Student: The target is a bacterial DUF3247 domain-containing protein: MDNVTAYAALVREMDALRQAPAQALLARVDGPAQVCVLERDDGPLELEIHVRWHDAGRTALRLEGHARGGSTWSHEHLQETLVLPLKDLK

The starting antibody Fv, with its heavy (HC) and light (LC) chains each numbered sequentially, is: VH: QVQLQESGPGLVKPSQTLSLTCSFSGFSDTSLDLSIGWIRQPSGKGLEWLAHILHEGLKRYNPSLKSRLTISKDTSKNQVSLKITSVTAADTAVYFCAHVDGFFGTLYYWGQGTLVTVSS VL: DIQMTQSTSSLSASVGDRVTITCRASQSIRPIVNWYQQKPGKAVKLLIYYDSVLHSGVPSRFSGSGSGTDYTLTISSLQQEDFATYFCQQGYVNLVTFGQGTKLEIK

Folding the sequences together gives this model.
């Protein structure tokens, strides 16, 4: 599995979380990351998503996503960030 | 509008492979998304998750059953299949497929279910 | 992994009653909890997702809430069509797990 599919999975999952209700997102701020291990031909893919305050004024949330391929030949790490102003939450 | 339909053999003998198919219809928008989960329910018992296959082809399996499960999709037919090898009477259940949203496992739309009986 | 426990397997109630069904997660990692309704001979129906969001077409007498390890489904005024088995479910940590189900019966 190449990095294109791993990145697409990360973005799709972060986009799904971005569309969650505001109270669900706020409940997760600075809590444990969501971690999911997926099966693929190239070995397992680990997704990890954090919800944090983006700014000290607490006017926006930040979704921080990581995708890690745990193959025996190399360790791949992809990242993505989405900033969600509170005024735009559902 | 979204409909899912399970198709299975009804009766399977012990030690054989059980094959199930989930077919989609009624997706007019949102829906290049072929993310499907399989769930089963033995008679009078609760729901047991089996596997998911996501739109991108990534898979999750119930680890207690993983060695016997294979999930796959046929994008040309909008179908997802599940195979369970080496079946026993414990695999007798109603089998459901359902549309799943991402890794959180929210099962938005369920099929009607198909009964599979494992009997000699 | 996270286990979901519905300690009440059967609950009797009358039409018009307020009913609360509970579900407990084995860990306090704030799972996202969904609720489903199952009637005999019918497809399972999603009621509540993301702890408290009503799925399309679900009557407003249904509500969900919870925090930490404790989650509830509430029916504010029970109707005849609400007699069914209710399952909680989480998919937050690696696996999808369901509660054992709570059967709601006519008193």
């Amino acid at each position: 599995m190449d990095n294109v599919t791993a990145y697409a999975a990360l973005v799709r999952e972060m986009d799904a979380l971005r569309q969650a209700p505001a109270q669900a997102l706020l409940a997760r701020v600075d809590g444990p990351a969501q971690v999911c291990v997926l099966e693929r031909d190239d070995g397992p893919l680990e997704l990890e998503i954090h919800v944090r305050w983006h700014d000290a004024g607490r006017t926006a949330l930040r979704l921080e996503g990581h995708a890690r391929g745990g193959s025996t030949w190399s360790h791949e790490h992809l990242q993505e960030t989405l900033v969600l102003p509170l005024k735009d939450l559902k | 509008q979204v409909q899912l339909q399970e198709s299975g053999p009804g009766l399977v003998k012990p030690s054989q492979t059980l094959s199930l198919t989930c077919s989609f219809s009624g997706f007019s928008d949102t829906s290049l998304d072929l993310s499907i989960g399989w769930i089963r329910q033995p008679s009078g018992k609760g729901l047991e998750w089996l596997a998911h296959i996501l739109h991108e082809g990534l898979k999750r399996y119930n680890p207690s059953l993983k060695s016997r499960l294979t999930i796959s999709k046929d994008t040309s037919k909008n179908q997802v299949s599940l195979k369970i090898t080496s079946v026993t009477a414990a695999d007798t259940a109603v089998y459901f497929c359902a549309h799943v949203d991402g890794f959180f496992g929210t099962l938005y739309y369920w099929g009607q279910g198909t009964l599979v009986t494992v009997s000699s | 992994d996270i286990q979901m426990t519905q300690s009440t397997s059967s609950l009797s109630a009358s039409v018009g009653d307020r009913v609360t069904i509970t579900c407990r997660a084995s860990q306090s990692i704030r799972p996202i909890v969904n609720w489903y309704q199952q009637k005999p001979g019918k497809a399972v129906k999603l009621l509540i997702y993301y702890d408290s969001v009503l799925h399309s077409g679900v009557p407003s007498r249904f509500s969900g809430s919870g925090s930490g390890t404790d989650y509830t489904l509430t029916i504010s005024s029970l109707q005849q069509e609400d007699f069914a088995t209710y399952f909680c479910q989480q998919g937050y940590v690696n696996l999808v797990t369901f509660g054992q189900g709570t059967k709601l019966e006519i008193k």

Tutor: All the structures and outcomes here are computed predictions, untested by experiment.

Student: What does LC P31->L in CDR-L1 do?

Tutor: It gives a better predicted binder. Proline has no lasting contact with the target, whereas leucine reaches target A27, probably adding a small hydrophobic patch. This becomes the working design, on which mutations are made and against which they are judged.

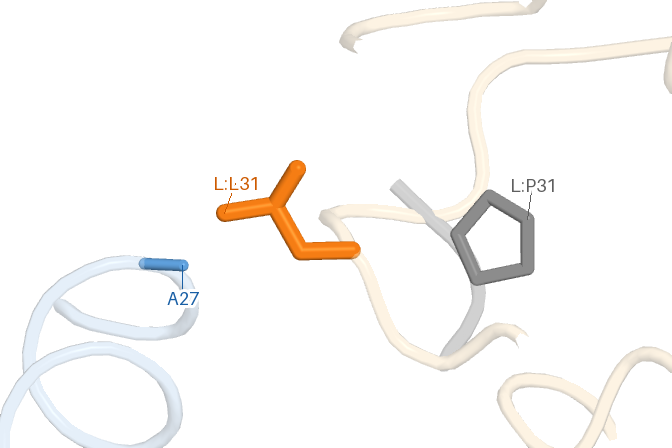
LC P31->L beside target A27, with the old side chain gray, the new one orange and the target blue. Throughout, dashed lines are the polar contacts of just the one model drawn; some don't hold up in repeat predictions, and the text doesn't count them.

Student: What about HC E56->D in CDR-H2, with HC F103->D and F104->S in CDR-H3?

Tutor: That design is a far poorer predicted binder, and we drop it. In the working design, HC E56 forms a salt bridge with target R12, while the phenylalanines cover target E13, L17, R28, Q34, C36 and L47. The mutant cannot be placed reliably. Replacing both rings with small polar groups plausibly costs much of the packing, but no mutation is tested alone.

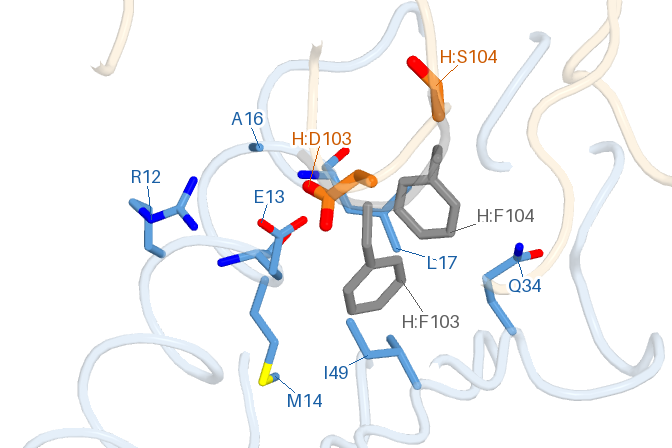
HC F103->D and F104->S among target R12, E13, L17 and Q34.

Student: And HC L32->S, HC L54->Y and LC R30->Y?

Tutor: They make a far better predicted binder, and all three join the working design. LC R30 hydrogen-bonds to the backbone of target A27 and lies against target R28; tyrosine gives up that bond and rests on target R28 and P32. A ring suits those surfaces and removes a positive charge beside an arginine. HC Y54 keeps leucine's contact with target L38, and HC position 32 stays uninvolved. The credit belongs to the set.

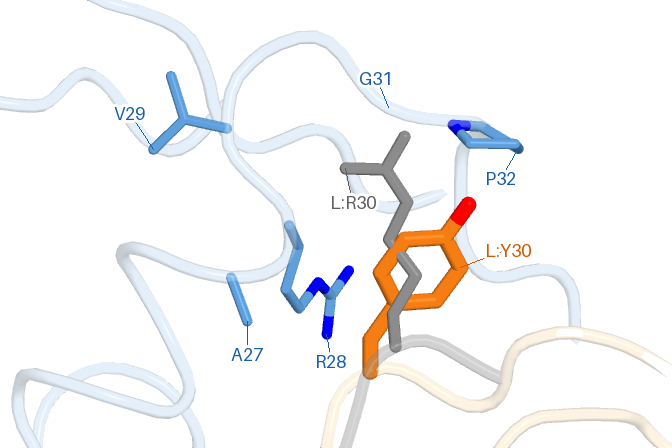
LC R30->Y near target A27, R28 and P32.

Student: How do HC R60->M, LC L31->F and LC Y50->L fare?

Tutor: The result is a poorer predicted binder, so none stays. HC M60 keeps target L38 but loses C36, and LC L50 keeps target A20 and P21 but loses A24. LC F31 touches the same residues as leucine. HC F103 also shifts from target A9, L38 and L47 toward Q34 and C36. Shorter reach or that shift may be responsible.

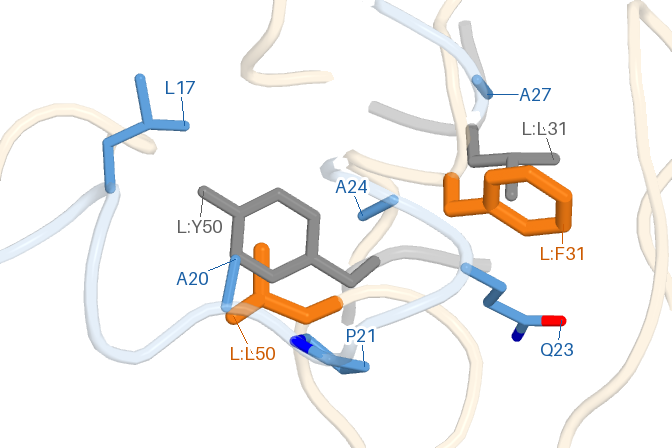
LC L31->F and Y50->L beside target A20, P21, Q23, A24 and A27.

Student: What happens with HC G57->N alone?

Tutor: Predicted binding is about the same. Glycine at this CDR-H2 position makes no stable contact and asparagine only grazes target E39, so there seems little to gain. Glycine stays.

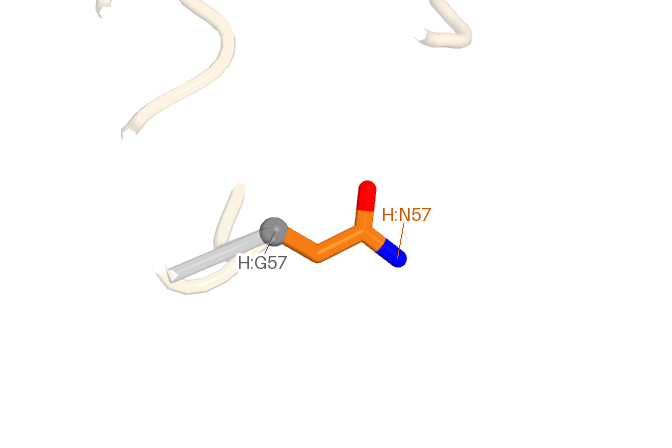
HC G57->N in close-up.

Student: And HC Y54->W?

Tutor: It is a comparable predicted binder, and we keep tyrosine. Both rings sit against target L38. Nearby, HC R60 trades target C36 and L38 for V37, but the larger ring brings no evident net benefit.

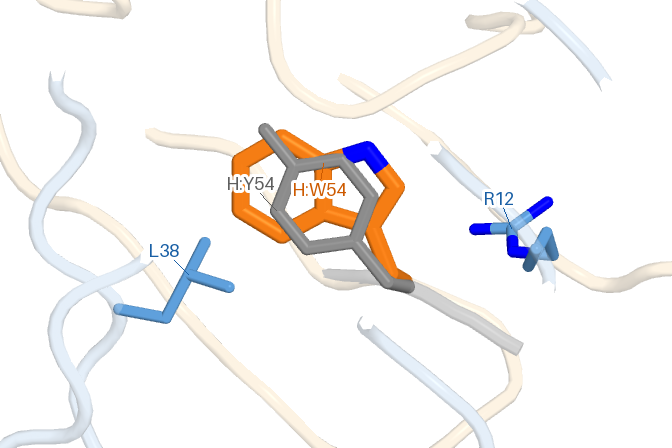
HC Y54->W with target R12 and L38.

Student: Suppose HC E56->D and F104->S come with LC I32->T?

Tutor: Predicted binding hardly changes, and the working design stands. HC D56 keeps the salt bridge to target R12 but loses glutamate's packing along that helix. HC S104 gives up the ring's contacts with target E13, Q34, V35 and C36. LC T32 hydrogen-bonds to target R28, which isoleucine only brushes, and may compensate. This casts suspicion on HC F103->D in the earlier design sharing these HC mutations, although the backgrounds differ.

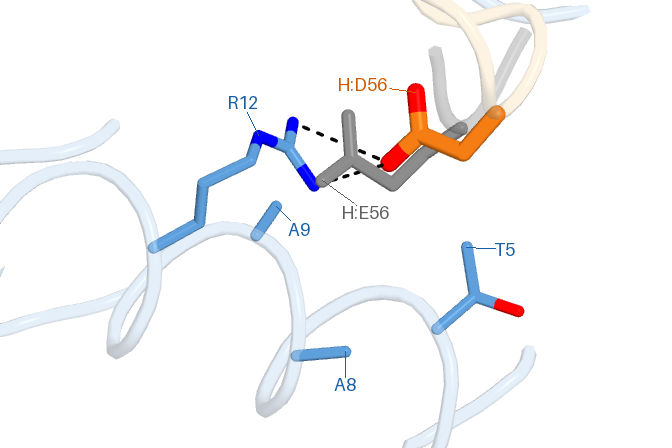
HC E56->D alongside target T5, A8, A9 and R12.

Student: What comes of HC K59->R, HC F103->R and LC L31->I?

Tutor: A far poorer predicted binder, which we discard. HC F103 nestles among target A9, R12, E13, L38 and L47, with its backbone hydrogen-bonded to E13. Arginine leaves that site for target A16, suggesting that a flexible charged chain cannot replace the ring. HC R59 keeps its backbone bond to target E39 and adds a salt bridge to D41, without rescuing the design. LC I31 loses target A27.

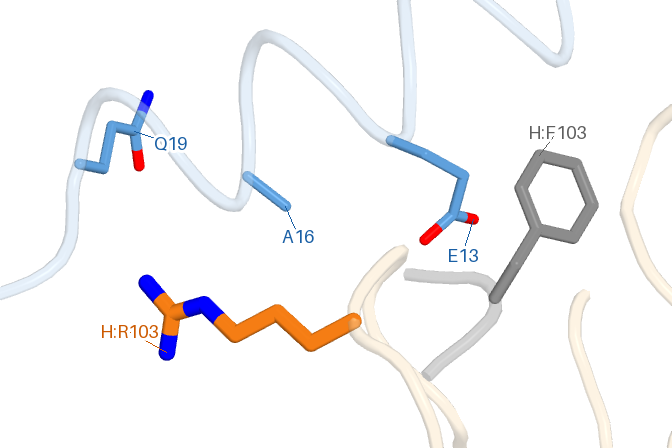
HC F103->R near target E13, A16 and Q19.

Student: How about HC L58->P, HC G102->I and LC Y30->W?

Tutor: This is also a much poorer predicted binder and is set aside. HC P58 retains target L38 and R40 but loses M1 and L45, and proline may strain the loop beside HC K59's backbone bond. HC I102 only skims target E13, while the neighboring HC F103 loses target A9 and L38. LC W30 exchanges target R28 for G31. Any of these could contribute.

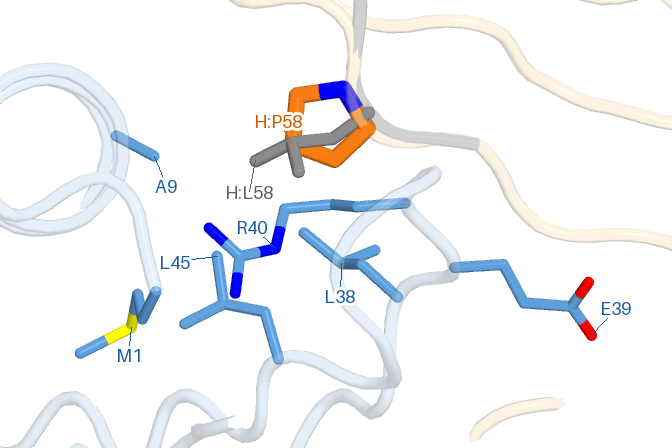
HC L58->P among target M1, L38, E39, R40 and L45.

Student: What do HC L58->H, LC I32->Q and LC N94->Q give?

Tutor: A better predicted binder, which becomes the working design. HC H58 keeps target L38 and R40, swapping M1 and L45 for T5. LC Q32 turns a glancing contact into a hydrogen bond with target Q34. In CDR-L3, LC Q94 preserves the bond to target V37's backbone and also reaches C36. Long, neutral polar side chains seem to suit this strand, though their separate contributions are unknown.

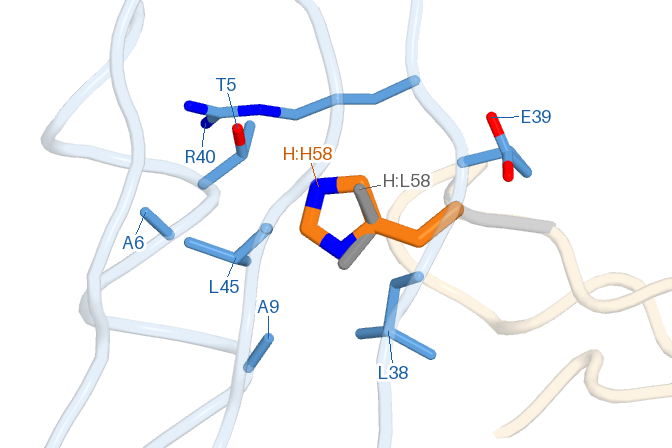
HC L58->H with target T5, L38, R40 and L45.

Student: And HC F103->E with LC V53->G and Q94->L?

Tutor: They produce a far poorer predicted binder, and we keep none. HC E103 gains a salt bridge with target R12, but sits near the like-charged E13 and loses A9 and L47. LC G53 nearly lets go of target P21. LC L94, lacking an amide side chain, loses the bond to target V37. Repulsion and lost contacts probably add up.

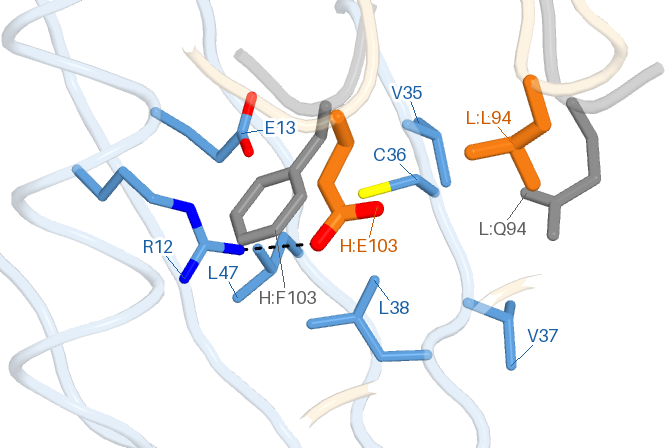
HC F103->E and LC Q94->L around target R12, E13, C36 and V37.

Student: What follows from HC D33->G, HC R60->G and LC Y50->R?

Tutor: The design is a much poorer predicted binder and is dropped. No dependable arrangement emerges, so we can only consider what is removed: HC D33's salt bridge to target R12, HC R60's contacts with target C36 and L38, and LC Y50's cover over target A20, P21 and A24. Disturbing these separate patches together may be too much.

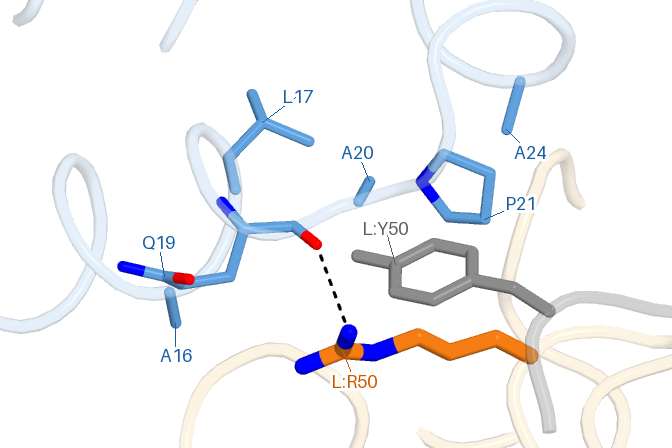
LC Y50->R near target A20, P21 and A24.

Student: How does the design with HC Y61->P, HC F103->R and LC Y92->G do?

Tutor: It is a far poorer predicted binder, so the working design holds. HC R103 again abandons the ring's site, this time approaching the positive target R28. LC G92 loses tyrosine's packing and backbone bond with target Q34, and LC Q32's bond there disappears too. HC P61 still touches target E39, making the other mutations likelier causes.

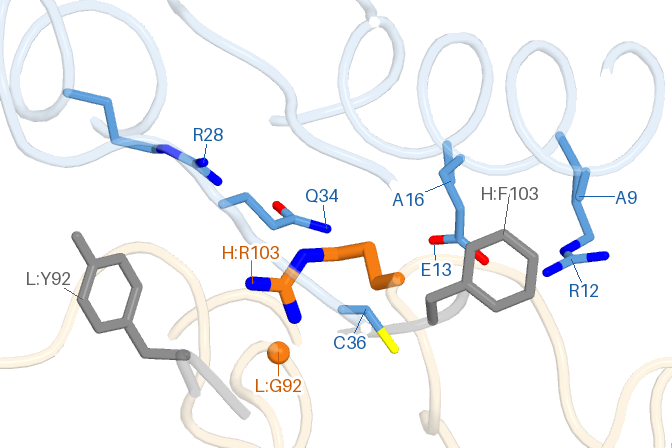
HC F103->R and LC Y92->G with target E13, R28 and Q34.

Student: What about HC R60->Y, HC Y61->H and LC Y30->E?

Tutor: Together they give a poorer predicted binder, which is not carried forward. HC H61 adds hydrogen bonds to target E39, but HC Y60 loses target C36 and L38. LC E30 keeps only target A27, losing R28 and P32 and forming no salt bridge. HC F103 also slips off target A9, L38 and L47. Lost packing apparently outweighs the new bonds.

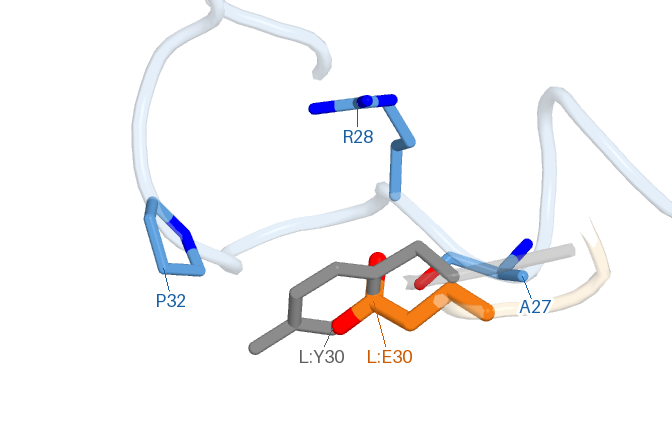
LC Y30->E beside target A27, R28 and P32.

Student: And HC Y54->F, E56->D and F104->S?

Tutor: That is a poorer predicted binder, and we leave it. HC F54 still meets target L38 and HC D56 still pairs with target R12, but the packing of HC E56 and F104 is gone. Those same two mutations are tolerated alongside LC I32->T, so their cost may depend on context, or HC Y54's hydroxyl may matter. The contacts don't settle it.

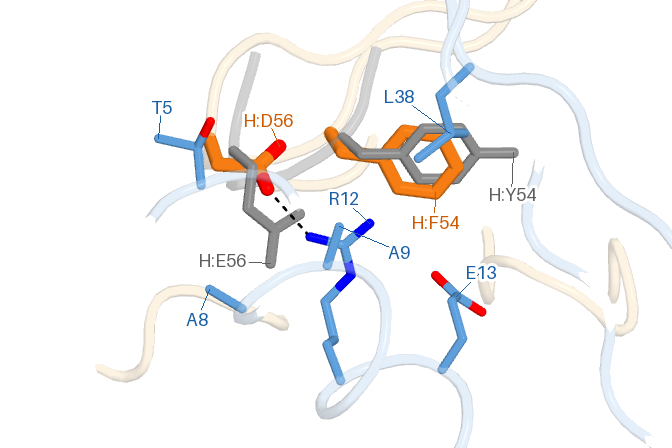
HC E56->D and Y54->F near target A9, R12 and L38.

Student: What is the effect of LC S52->R, G91->V and Y92->F?

Tutor: The design is a similar predicted binder, so nothing is adopted. LC R52 hydrogen-bonds to target Q23 as serine does, with some added packing. LC positions 91 and 92 bond to target Q34 through their backbones, and phenylalanine preserves the ring contact, which probably explains the tolerance.

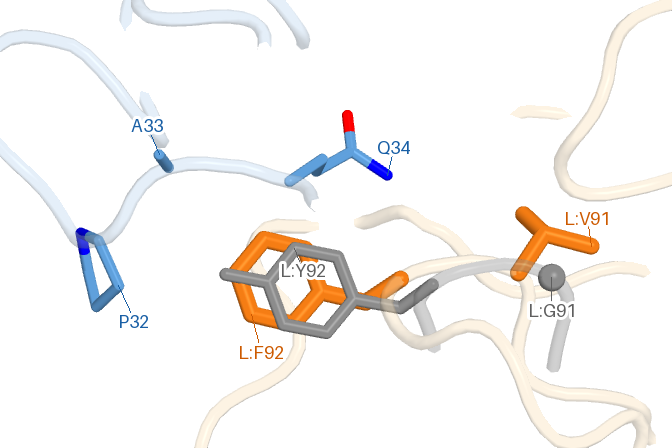
LC Y92->F and G91->V beside target P32, A33 and Q34.

Student: And HC F104->L with LC Q32->Y and Y50->V?

Tutor: A poorer predicted binder results, and the working design stays. HC L104 touches target L17 instead of E13, Q34, V35 and C36. LC Y32 gains contacts with target L17, A24 and R28 but sacrifices the bond to Q34. LC V50 retains only target P21. The new ring seemingly cannot repay those losses.

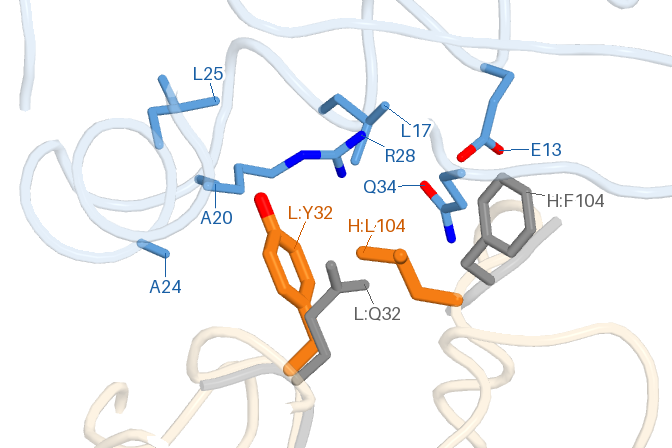
LC Q32->Y and HC F104->L among target L17, A24, R28 and Q34.

Student: Which design comes out best overall?

Tutor: The one carrying HC L32->S, L54->Y and L58->H with LC R30->Y, P31->L, I32->Q and N94->Q. It is a far better predicted binder than the start, with a confidently modelled interface: VH: QVQLQESGPGLVKPSQTLSLTCSFSGFSDTSSDLSIGWIRQPSGKGLEWLAHIYHEGHKRYNPSLKSRLTISKDTSKNQVSLKITSVTAADTAVYFCAHVDGFFGTLYYWGQGTLVTVSS VL: DIQMTQSTSSLSASVGDRVTITCRASQSIYLQVNWYQQKPGKAVKLLIYYDSVLHSGVPSRFSGSGSGTDYTLTISSLQQEDFATYFCQQGYVQLVTFGQGTKLEIK

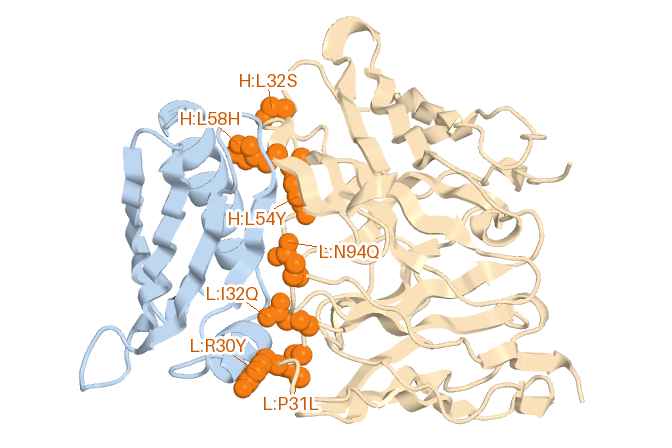
The whole complex, with the target pale blue, the binder pale orange and side chains that differ from the start as orange spheres.

Student: What does this target want from a binder?

Tutor: The predictions favor phenylalanine at HC 103, between the target helix bearing A9 and E13 and the strand residues L38 and L47. Around it, they favor acids at HC 33 and 56 for target R12, a ring at HC 54 with HC H58 and R60 around target L38, and HC 59's backbone and HC K66's charge at target E39. HC F104 adds packing, though it is dispensable in one setting.

On the light chain, they favor tyrosine at LC 30 against target R28 and P32, and leucine at LC 31 and tyrosine at LC 50 around target A24. Glutamines at LC 32 and 94 supply hydrogen bonds to target Q34 and V37, with a ring at LC 92 alongside.

They argue against charge at HC 103, replacing HC R60 or LC Y50, and stripping contacting side chains down to glycine. Each warning comes from combined mutations, but the pattern favors preserving the aromatic packing and adding polar contacts around it.